A phenylalanine on one of its helices distinguished the binding site on the putative anti-sigma-B factor antagonist (anti-anti-sigma-B factor) of Legionella. The binder was an antibody Fv. All structures and outcomes were computed, and no binding measurements contributed.

Target: MKINAFKPSSEMTFSTVQVDRERLVKYVRETTGDVIKLDLSEVTHCDSAGLALLIEAKRLSTQRSKVCQVEDMPKAVHALAEFCGVDGILNKNEINPM

Starting design: VH: EVKLVESGEGLVKPGGSLKLSCAASGFTINNNLMSWVRQTPEKRLDWVAYIMVAGGYTYYADTVKGRFTISRDNARNTLYLQMSSLKSEDTAMYYCTRVQEPREGPFLGVWGTGTTVTVSS VL: DIVMTQSQKFMSTSVGDRVSVTCKASQNIDNYLAWYQQKSGQSPKVVIYSASNRASGVPDRFTGSGSGTDFTLTISNVQSEDLAEYFCHQTYNGKATFGGGTKLEIK

Folding the sequences together gives this model.
Amino acid sequence: MKINAFKPSSEMTFSTVQVDRERLVKYVRETTGDVIKLDLSEVTHCDSAGLALLIEAKRLSTQRSKVCQVEDMPKAVHALAEFCGVDGILNKNEINPM
Amino acid sequence: EVKLVESGEGLVKPGGSLKLSCAASGFTINNNLMSWVRQTPEKRLDWVAYIMVAGGYTYYADTVKGRFTISRDNARNTLYLQMSSLKSEDTAMYYCTRVQEPREGPFLGVWGTGTTVTVSS
Amino acid sequence: DIVMTQSQKFMSTSVGDRVSVTCKASQNIDNYLAWYQQKSGQSPKVVIYSASNRASGVPDRFTGSGSGTDFTLTISNVQSEDLAEYFCHQTYNGKATFGGGTKLEIK
């Protein structure tokens, strides 16, 4: 059975990402299905540290042979990903090492 | 006080190499989206490269891709631009910048003092 | 690539006047536009971000407007210290491009 989707903090920024990363690691470890779901529907602010967390989520999922699905990405988050040149990474099942 | 100071200015021949440094103070460069922007003698501003927070993920303007490398040294709190295969069109004042990322969208909020690169025969 | 066009390279005005600097994007960039001021011998400094937000410390006589493809920086009650070159900058994607600049001269 699927576990509930992971919801990061409404602010995915440098000041919040460390706590969210700890929560994400726990969620990925405890999820038993093949899919890691990230629900971004409540995100109101994302900076490049927040993008780095999303990339980390894809990397952690791949390490456990799971597919990471990003759901309800706000327009502003997608725009920032294009600005930083990482939008292609966020649309794939596998993340290249940095 | 937040401050960026570039160094490494030079006069080089086409095909040459040069490494620019940008010393940061008042903040930690690893915690920020950092960029290089250049201004040509005609005053045109061209974006050069970004380096992402924490992960070192990089992105380059097409005109410099494969020739320039952005990097940083967290211990020295310093941003770098390694330039190779230099062309006359790379002649410019080079600024390092910190990208500010408020809810409303990104912008180049902190600019260094600039350092000059001249590529001439 | 997104081309940013500032059609006026030079503009003259007088202290106390109102002046508008325009910038046109070759495609829709929503509100992802910043304005920079560069005084002679200095680095650029942000004055407006996200089309209409004033940066910290910028006087309220500077206002930004527009969205999509047509953007305007308006300086009301122009002061002598506003003598500078003004650049627009799209931040819609990572091929971030600047307008060619508009030099404001104070008579």

Numbering is sequential along each chain. Binder residues are marked VH or VL; unmarked residues, such as that phenylalanine, Phe83, belong to the target. Each trial modified the working design, the best found so far.

## Trial 1

VH N31K/Y57F/Y59R was combined with VL Y92D. VH Asn31 had touched Phe14, VH Tyr57 Ile89, and VH Tyr59 Cys84 and Gly85; VL Tyr92 had grazed the Phe83 helix. The variant was classified as affinity-reducing in the prediction. VH Phe57 added Ile55 and Val86, and VH Arg59 hydrogen-bonded to the Glu82 backbone, but contacts with Ser48, Ala49 and Leu51 were lost, possibly outweighing those gains.

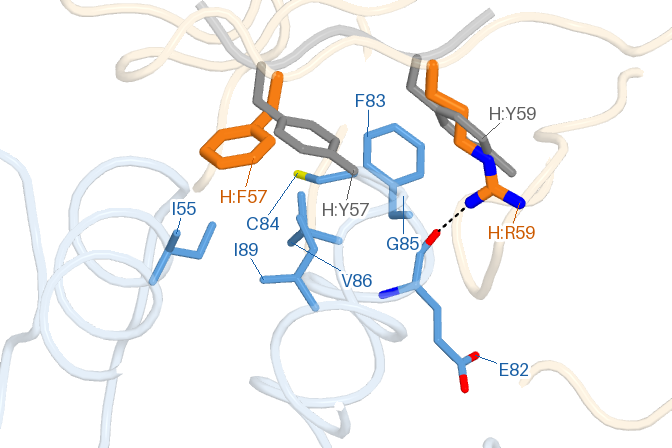
VH Y57F/Y59R near Ile55, Glu82, Gly85 and Ile89, with old side chains gray, new ones orange and target residues blue. These views use one predicted model apiece and draw its polar contacts as dashes; only those that persist from model to model count as bonds in the text.

## Trial 2

VH P106L and VL D30N replaced a proline against Phe83 and an aspartate paired with Lys75. The predicted grip loosened greatly. VH Leu106 added Leu80, but the salt bridge disappeared, and VH Leu33 and VH Val99 lost Phe83. Disturbed packing around that ring may have contributed.

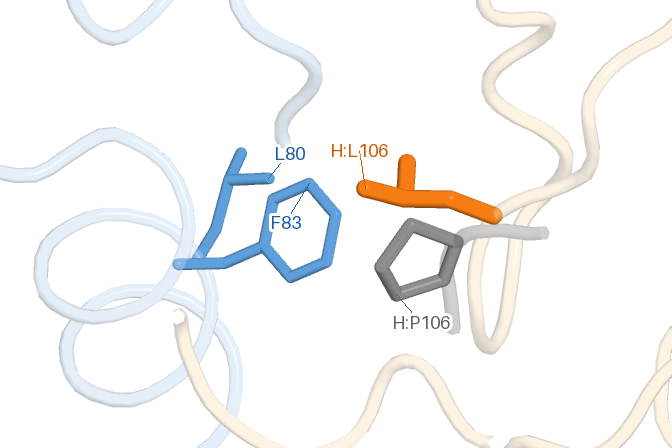
VH P106L with Leu80 and Phe83.

## Trial 3

VH L33A/Y59F/R103H accompanied VL G94M. VH Leu33 had touched Ser48, Phe83 and Cys84, and VH Tyr59 Cys84 and Gly85. VH Arg103 had engaged Glu11, Thr44 and His45, while VL Gly94 shared a backbone hydrogen bond with Glu82. Carrying these substitutions, the binder was severely impaired in predicted binding. No reliable complex emerged, leaving the cause unresolved.

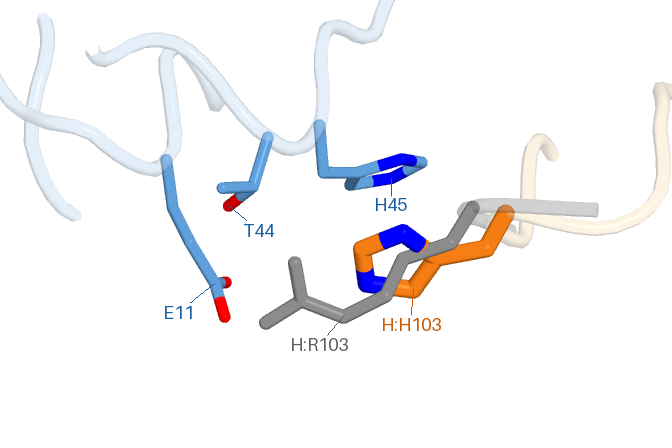
VH R103H with Glu11, Thr44 and His45.

## Trial 4

VH N31F/V99Y enlarged residues contacting Phe14 and Phe83, respectively. The pair was computed to be strongly affinity-reducing. VH Phe31 added Val17 and VH Tyr99 retained Phe83, but VH Leu33 and VH Tyr50 lost their packing against that ring, suggesting crowding.

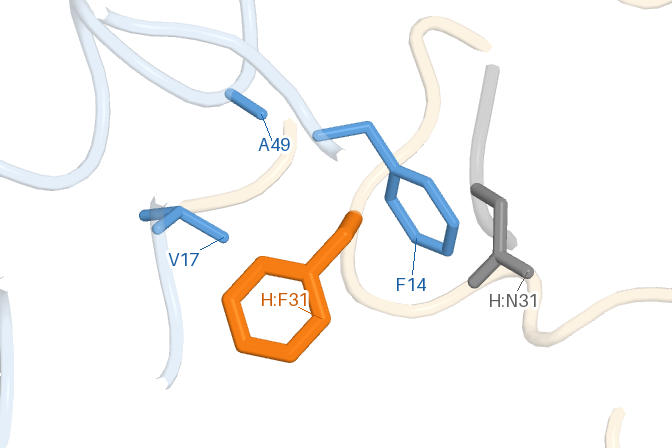
VH N31F with Phe14, Val17 and Ala49.

## Trial 5

VH V99S and VL G94R altered a Phe83 contact and the backbone partner of Glu82. The modelled grip loosened. VL Arg94 kept the backbone bond and formed a salt bridge with Asp87, but VH Ser99 only brushed Phe83. Together with trial 4, this suggested that valine's size and nonpolar character suited the position.

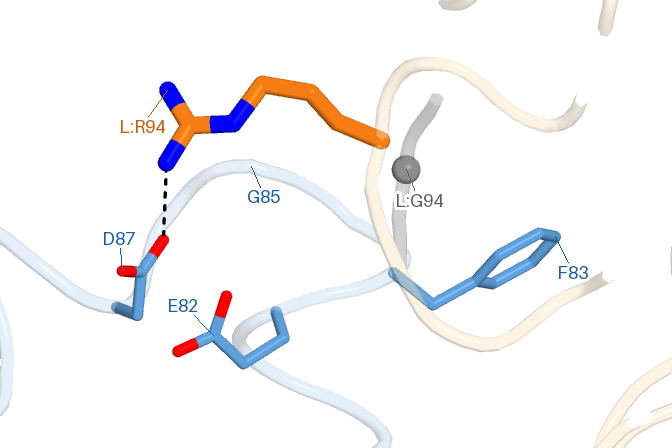
VL G94R with Glu82, Gly85 and Asp87.

## Trial 6

VH Y50W/Y57W was combined with VL N93L/G94Y, at positions touching Phe83, Ile89, Glu82 and the Glu82 backbone, respectively. Predicted binding was greatly impaired. VH Trp57 added Ile55 and VL Tyr94 lay along Phe83 to Gly85, but VH Trp50 and VL Leu93 made only marginal contact. VH Met52 lost Cys84 and Val86, so the added bulk may have displaced existing packing.

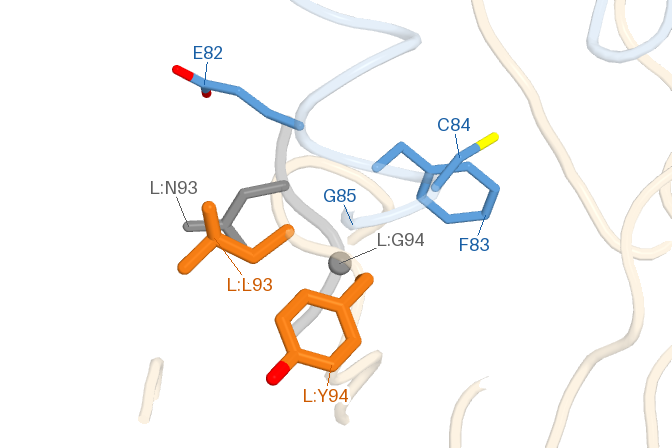
VL N93L/G94Y with Glu82, Phe83, Cys84 and Gly85.

## Trial 7

VH E101D accompanied VL G94A. VH Glu101 had hydrogen-bonded to His45 and to the side chain and backbone of Ser48, despite the like charge of nearby Asp47; VL Gly94 had bonded to the Glu82 backbone. The prediction classed the pair as strongly affinity-reducing, with no dependable binding orientation. Aspartate may have been too short to reach Ser48, although the alanine could also have been responsible.

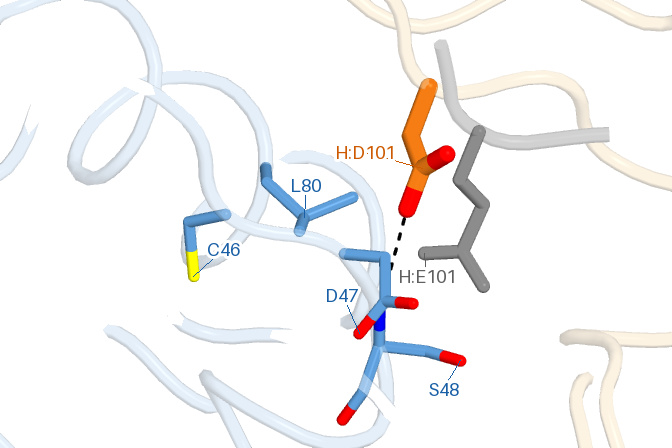
VH E101D with Asp47, Ser48 and Leu80.

## Trial 8

VH V53S and VL N93G replaced a valine against Ser48 and Ala49 and an asparagine against Glu82. The predicted grip tightened, and this became the working design. VH Ser53 hydrogen-bonded to Ser48, plausibly a better match for that polar residue. VL Gly93 made little contact, and VL Gly94 lost its backbone bond. Neither substitution could be credited alone.

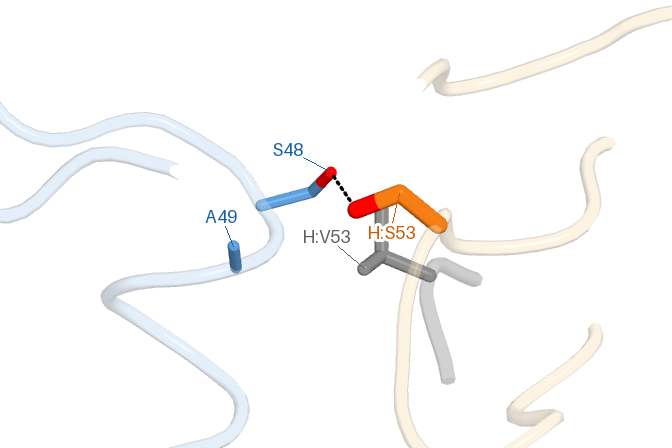
VH V53S with Ser48 and Ala49.

## Trial 9

VH Y59M/E101K changed the tyrosine against Cys84 and Gly85 and the glutamate bonded to Ser48. The binder was severely impaired in computed binding and could not be placed reliably. Although lysine would complement Asp47, its side chain cannot accept hydrogen bonds. As in trial 7, the Ser48 bonds may have mattered more than charge.

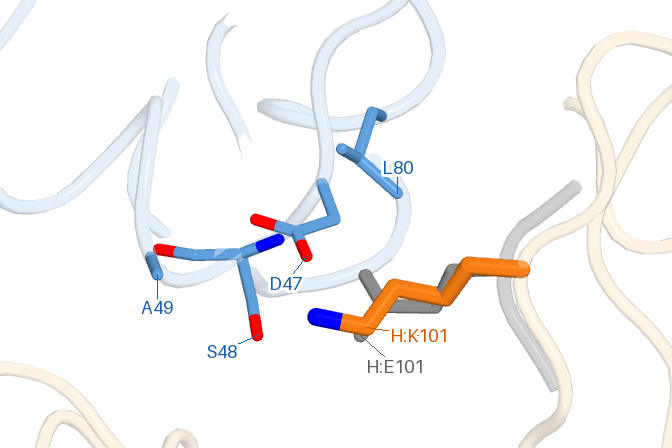
VH E101K, laid onto the earlier design's pose, with Asp47, Ser48 and Ala49.

## Trial 10

VH N30D and VL T91S replaced an asparagine without steady contact and a threonine against Phe83. The pair was predicted to be approximately affinity-neutral and was not retained. VH Asp30 skimmed Phe14 and VL Ser91 kept Phe83, suggesting that the threonine methyl was dispensable.

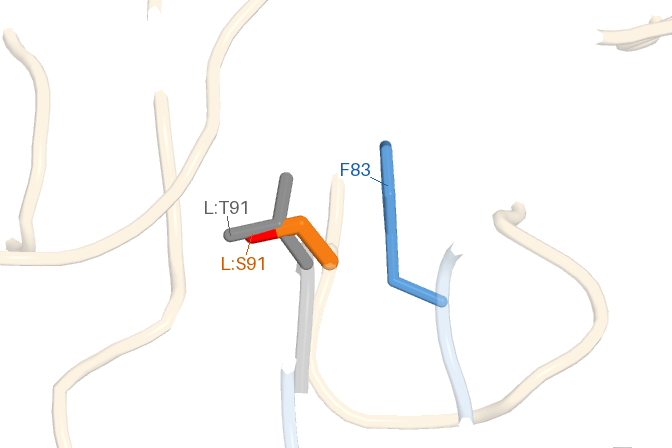
VL T91S with Phe83.

## Trial 11

VH L33K and VL G93I replaced a leucine against Phe83 and Cys84 and a glycine grazing Glu82 and Phe83. The computed grip loosened sharply, and no credible complex formed. Burying a charge against nonpolar residues, or adding bulk beside the helix, could explain this.

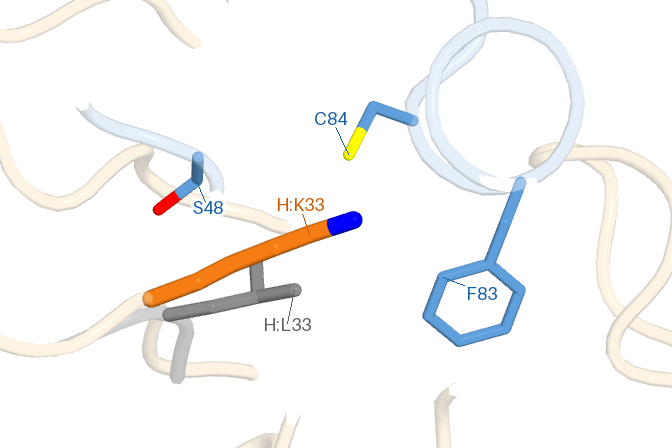
VH L33K with Ser48, Phe83 and Cys84.

## Trial 12

VH Y50L/P106F altered residues that both touched Phe83. Predicted binding was essentially unchanged, and the working design stood. VH Leu50 added Cys84 and VH Phe106 added Ala79 and Leu80, while VH Tyr57 lost Ile89. Bulk at VH position 106 was thus tolerated here, arguing against size alone as the explanation for trial 2.

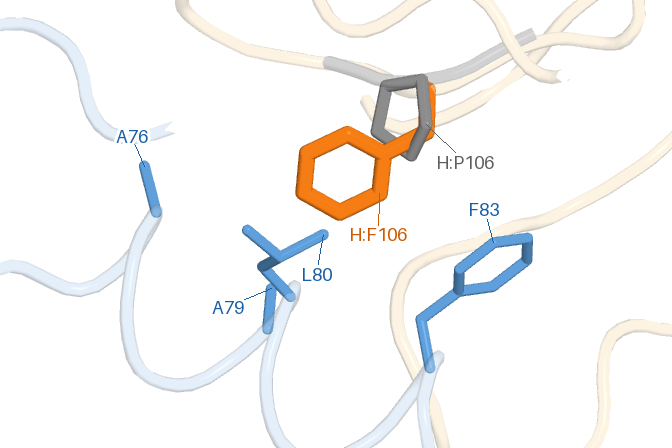
VH P106F with Ala76, Ala79, Leu80 and Phe83.

## Trial 13

VH Y57G and VL G94D replaced a tyrosine covering Ile55, Val86 and Ile89 and a glycine close to Glu82. The variant was classified as strongly affinity-reducing in the model and lacked a reliable placement. Uncovering the hydrophobic patch or bringing another carboxylate near Glu82 were both plausible causes.

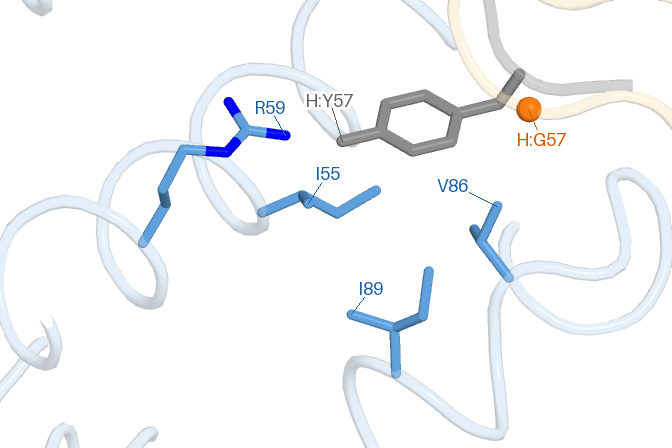
VH Y57G, laid onto the earlier design's pose, with Ile55, Val86 and Ile89.

## Trial 14

VH N31S/M52E replaced an asparagine against Phe14 and a methionine spanning Ser48, Ala52, Cys84 and Val86. The predicted grip tightened, and both substitutions were carried forward. VH Ser31 kept Phe14, and VH Glu52 touched Ala49 and Ala52. VH Tyr57 gained Ala52 and a hydrogen bond to the Ser48 backbone, perhaps using space vacated by methionine. This may have offset the loss of the VH Ser53 hydrogen bond and of VH Leu33 contacts with Phe83 and Cys84.

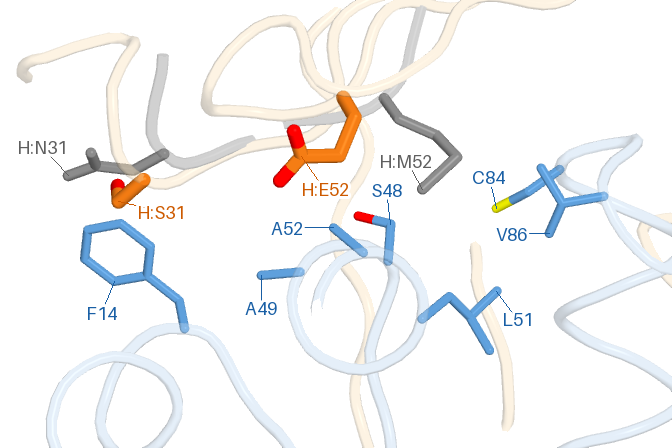
VH N31S/M52E with Phe14, Ser48, Ala49, Ala52, Cys84 and Val86.

## Trial 15

VH S53Q/Q100E/R103P accompanied VL Y92R. VH Ser53 had grazed Phe14 and Ala49, VH Gln100 lacked steady contact, and VH Arg103 had engaged Glu11, Thr44 and His45. VL Tyr92 had brushed the Phe83 helix. Carrying these substitutions, the binder was improved in predicted binding and became the working design.

VH Gln53 rested against Phe14, Ser48 and Ala49 and hydrogen-bonded to the Ala49 backbone. VL Arg92 touched Ala79 and formed a salt bridge with Glu82. VH Glu100 made no steady contact, and VH Pro103 kept only His45. The longer reach of glutamine and arginine may have compensated for the lost salt bridges to Glu11 and Lys75.

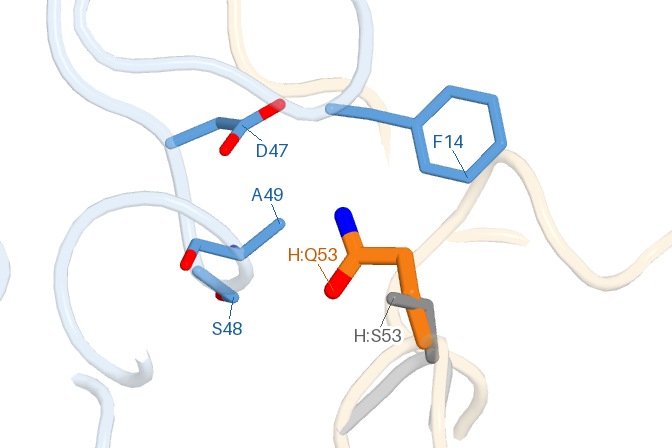
VH S53Q with Phe14, Asp47, Ser48 and Ala49.

## Trial 16

VL Y32N/T91A shortened residues touching Ala79 and Phe83, respectively. The pair was predicted to be strongly affinity-reducing and was discarded. VL Ala91 retained Phe83, but VL Asn32 lost steady contact, and VH Val99 and VL Ala96 lost Phe83. The tyrosine may have steadied the surrounding packing, though its effect was not isolated.

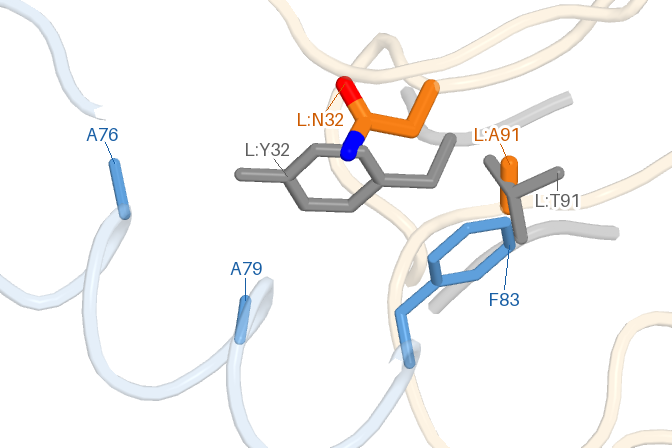
VL Y32N/T91A with Ala76, Ala79 and Phe83.

## Final design

The best design came from trial 15 and carried VH N31S/M52E/V53Q/Q100E/R103P and VL Y92R/N93G. Its interface was modelled with confidence, and its predicted binding was far better than that of the starting design.

Final sequence: VH: EVKLVESGEGLVKPGGSLKLSCAASGFTINSNLMSWVRQTPEKRLDWVAYIEQAGGYTYYADTVKGRFTISRDNARNTLYLQMSSLKSEDTAMYYCTRVEEPPEGPFLGVWGTGTTVTVSS VL: DIVMTQSQKFMSTSVGDRVSVTCKASQNIDNYLAWYQQKSGQSPKVVIYSASNRASGVPDRFTGSGSGTDFTLTISNVQSEDLAEYFCHQTRGGKATFGGGTKLEIK

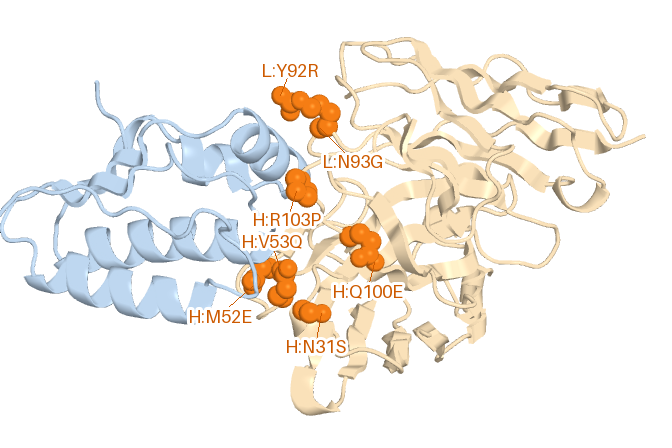
The final complex, with the target pale blue, the binder pale orange and side chains differing from the start as orange spheres.

## What the predictions favored

The predictions favored enclosing Phe83 with uncharged side chains: VH Tyr50, VH Val99, VH Pro106, VL Thr91 and VL Ala96, with VL Tyr32 covering nearby Ala79. Around Ser48 and Ala49, they favored hydrogen-bonding residues of sufficient reach, namely VH Glu101, VH Gln53 and VH Tyr57. That tyrosine also covered the hydrophobic Ile55 and Val86 patch, beside VH Glu52. Glu82 was met by a positive charge at VL position 92, followed by glycines at VL positions 93 and 94.

Changes to avoid included shortening or reversing the charge of VH Glu101, replacing VH Leu33 with alanine or lysine, resizing VH Val99, removing the ring of VH Tyr57 or VL Tyr32, and adding a side chain at VL Gly94. Because every trial combined substitutions, these preferences remained inferences. Extra contacts alone did not ensure better predicted binding.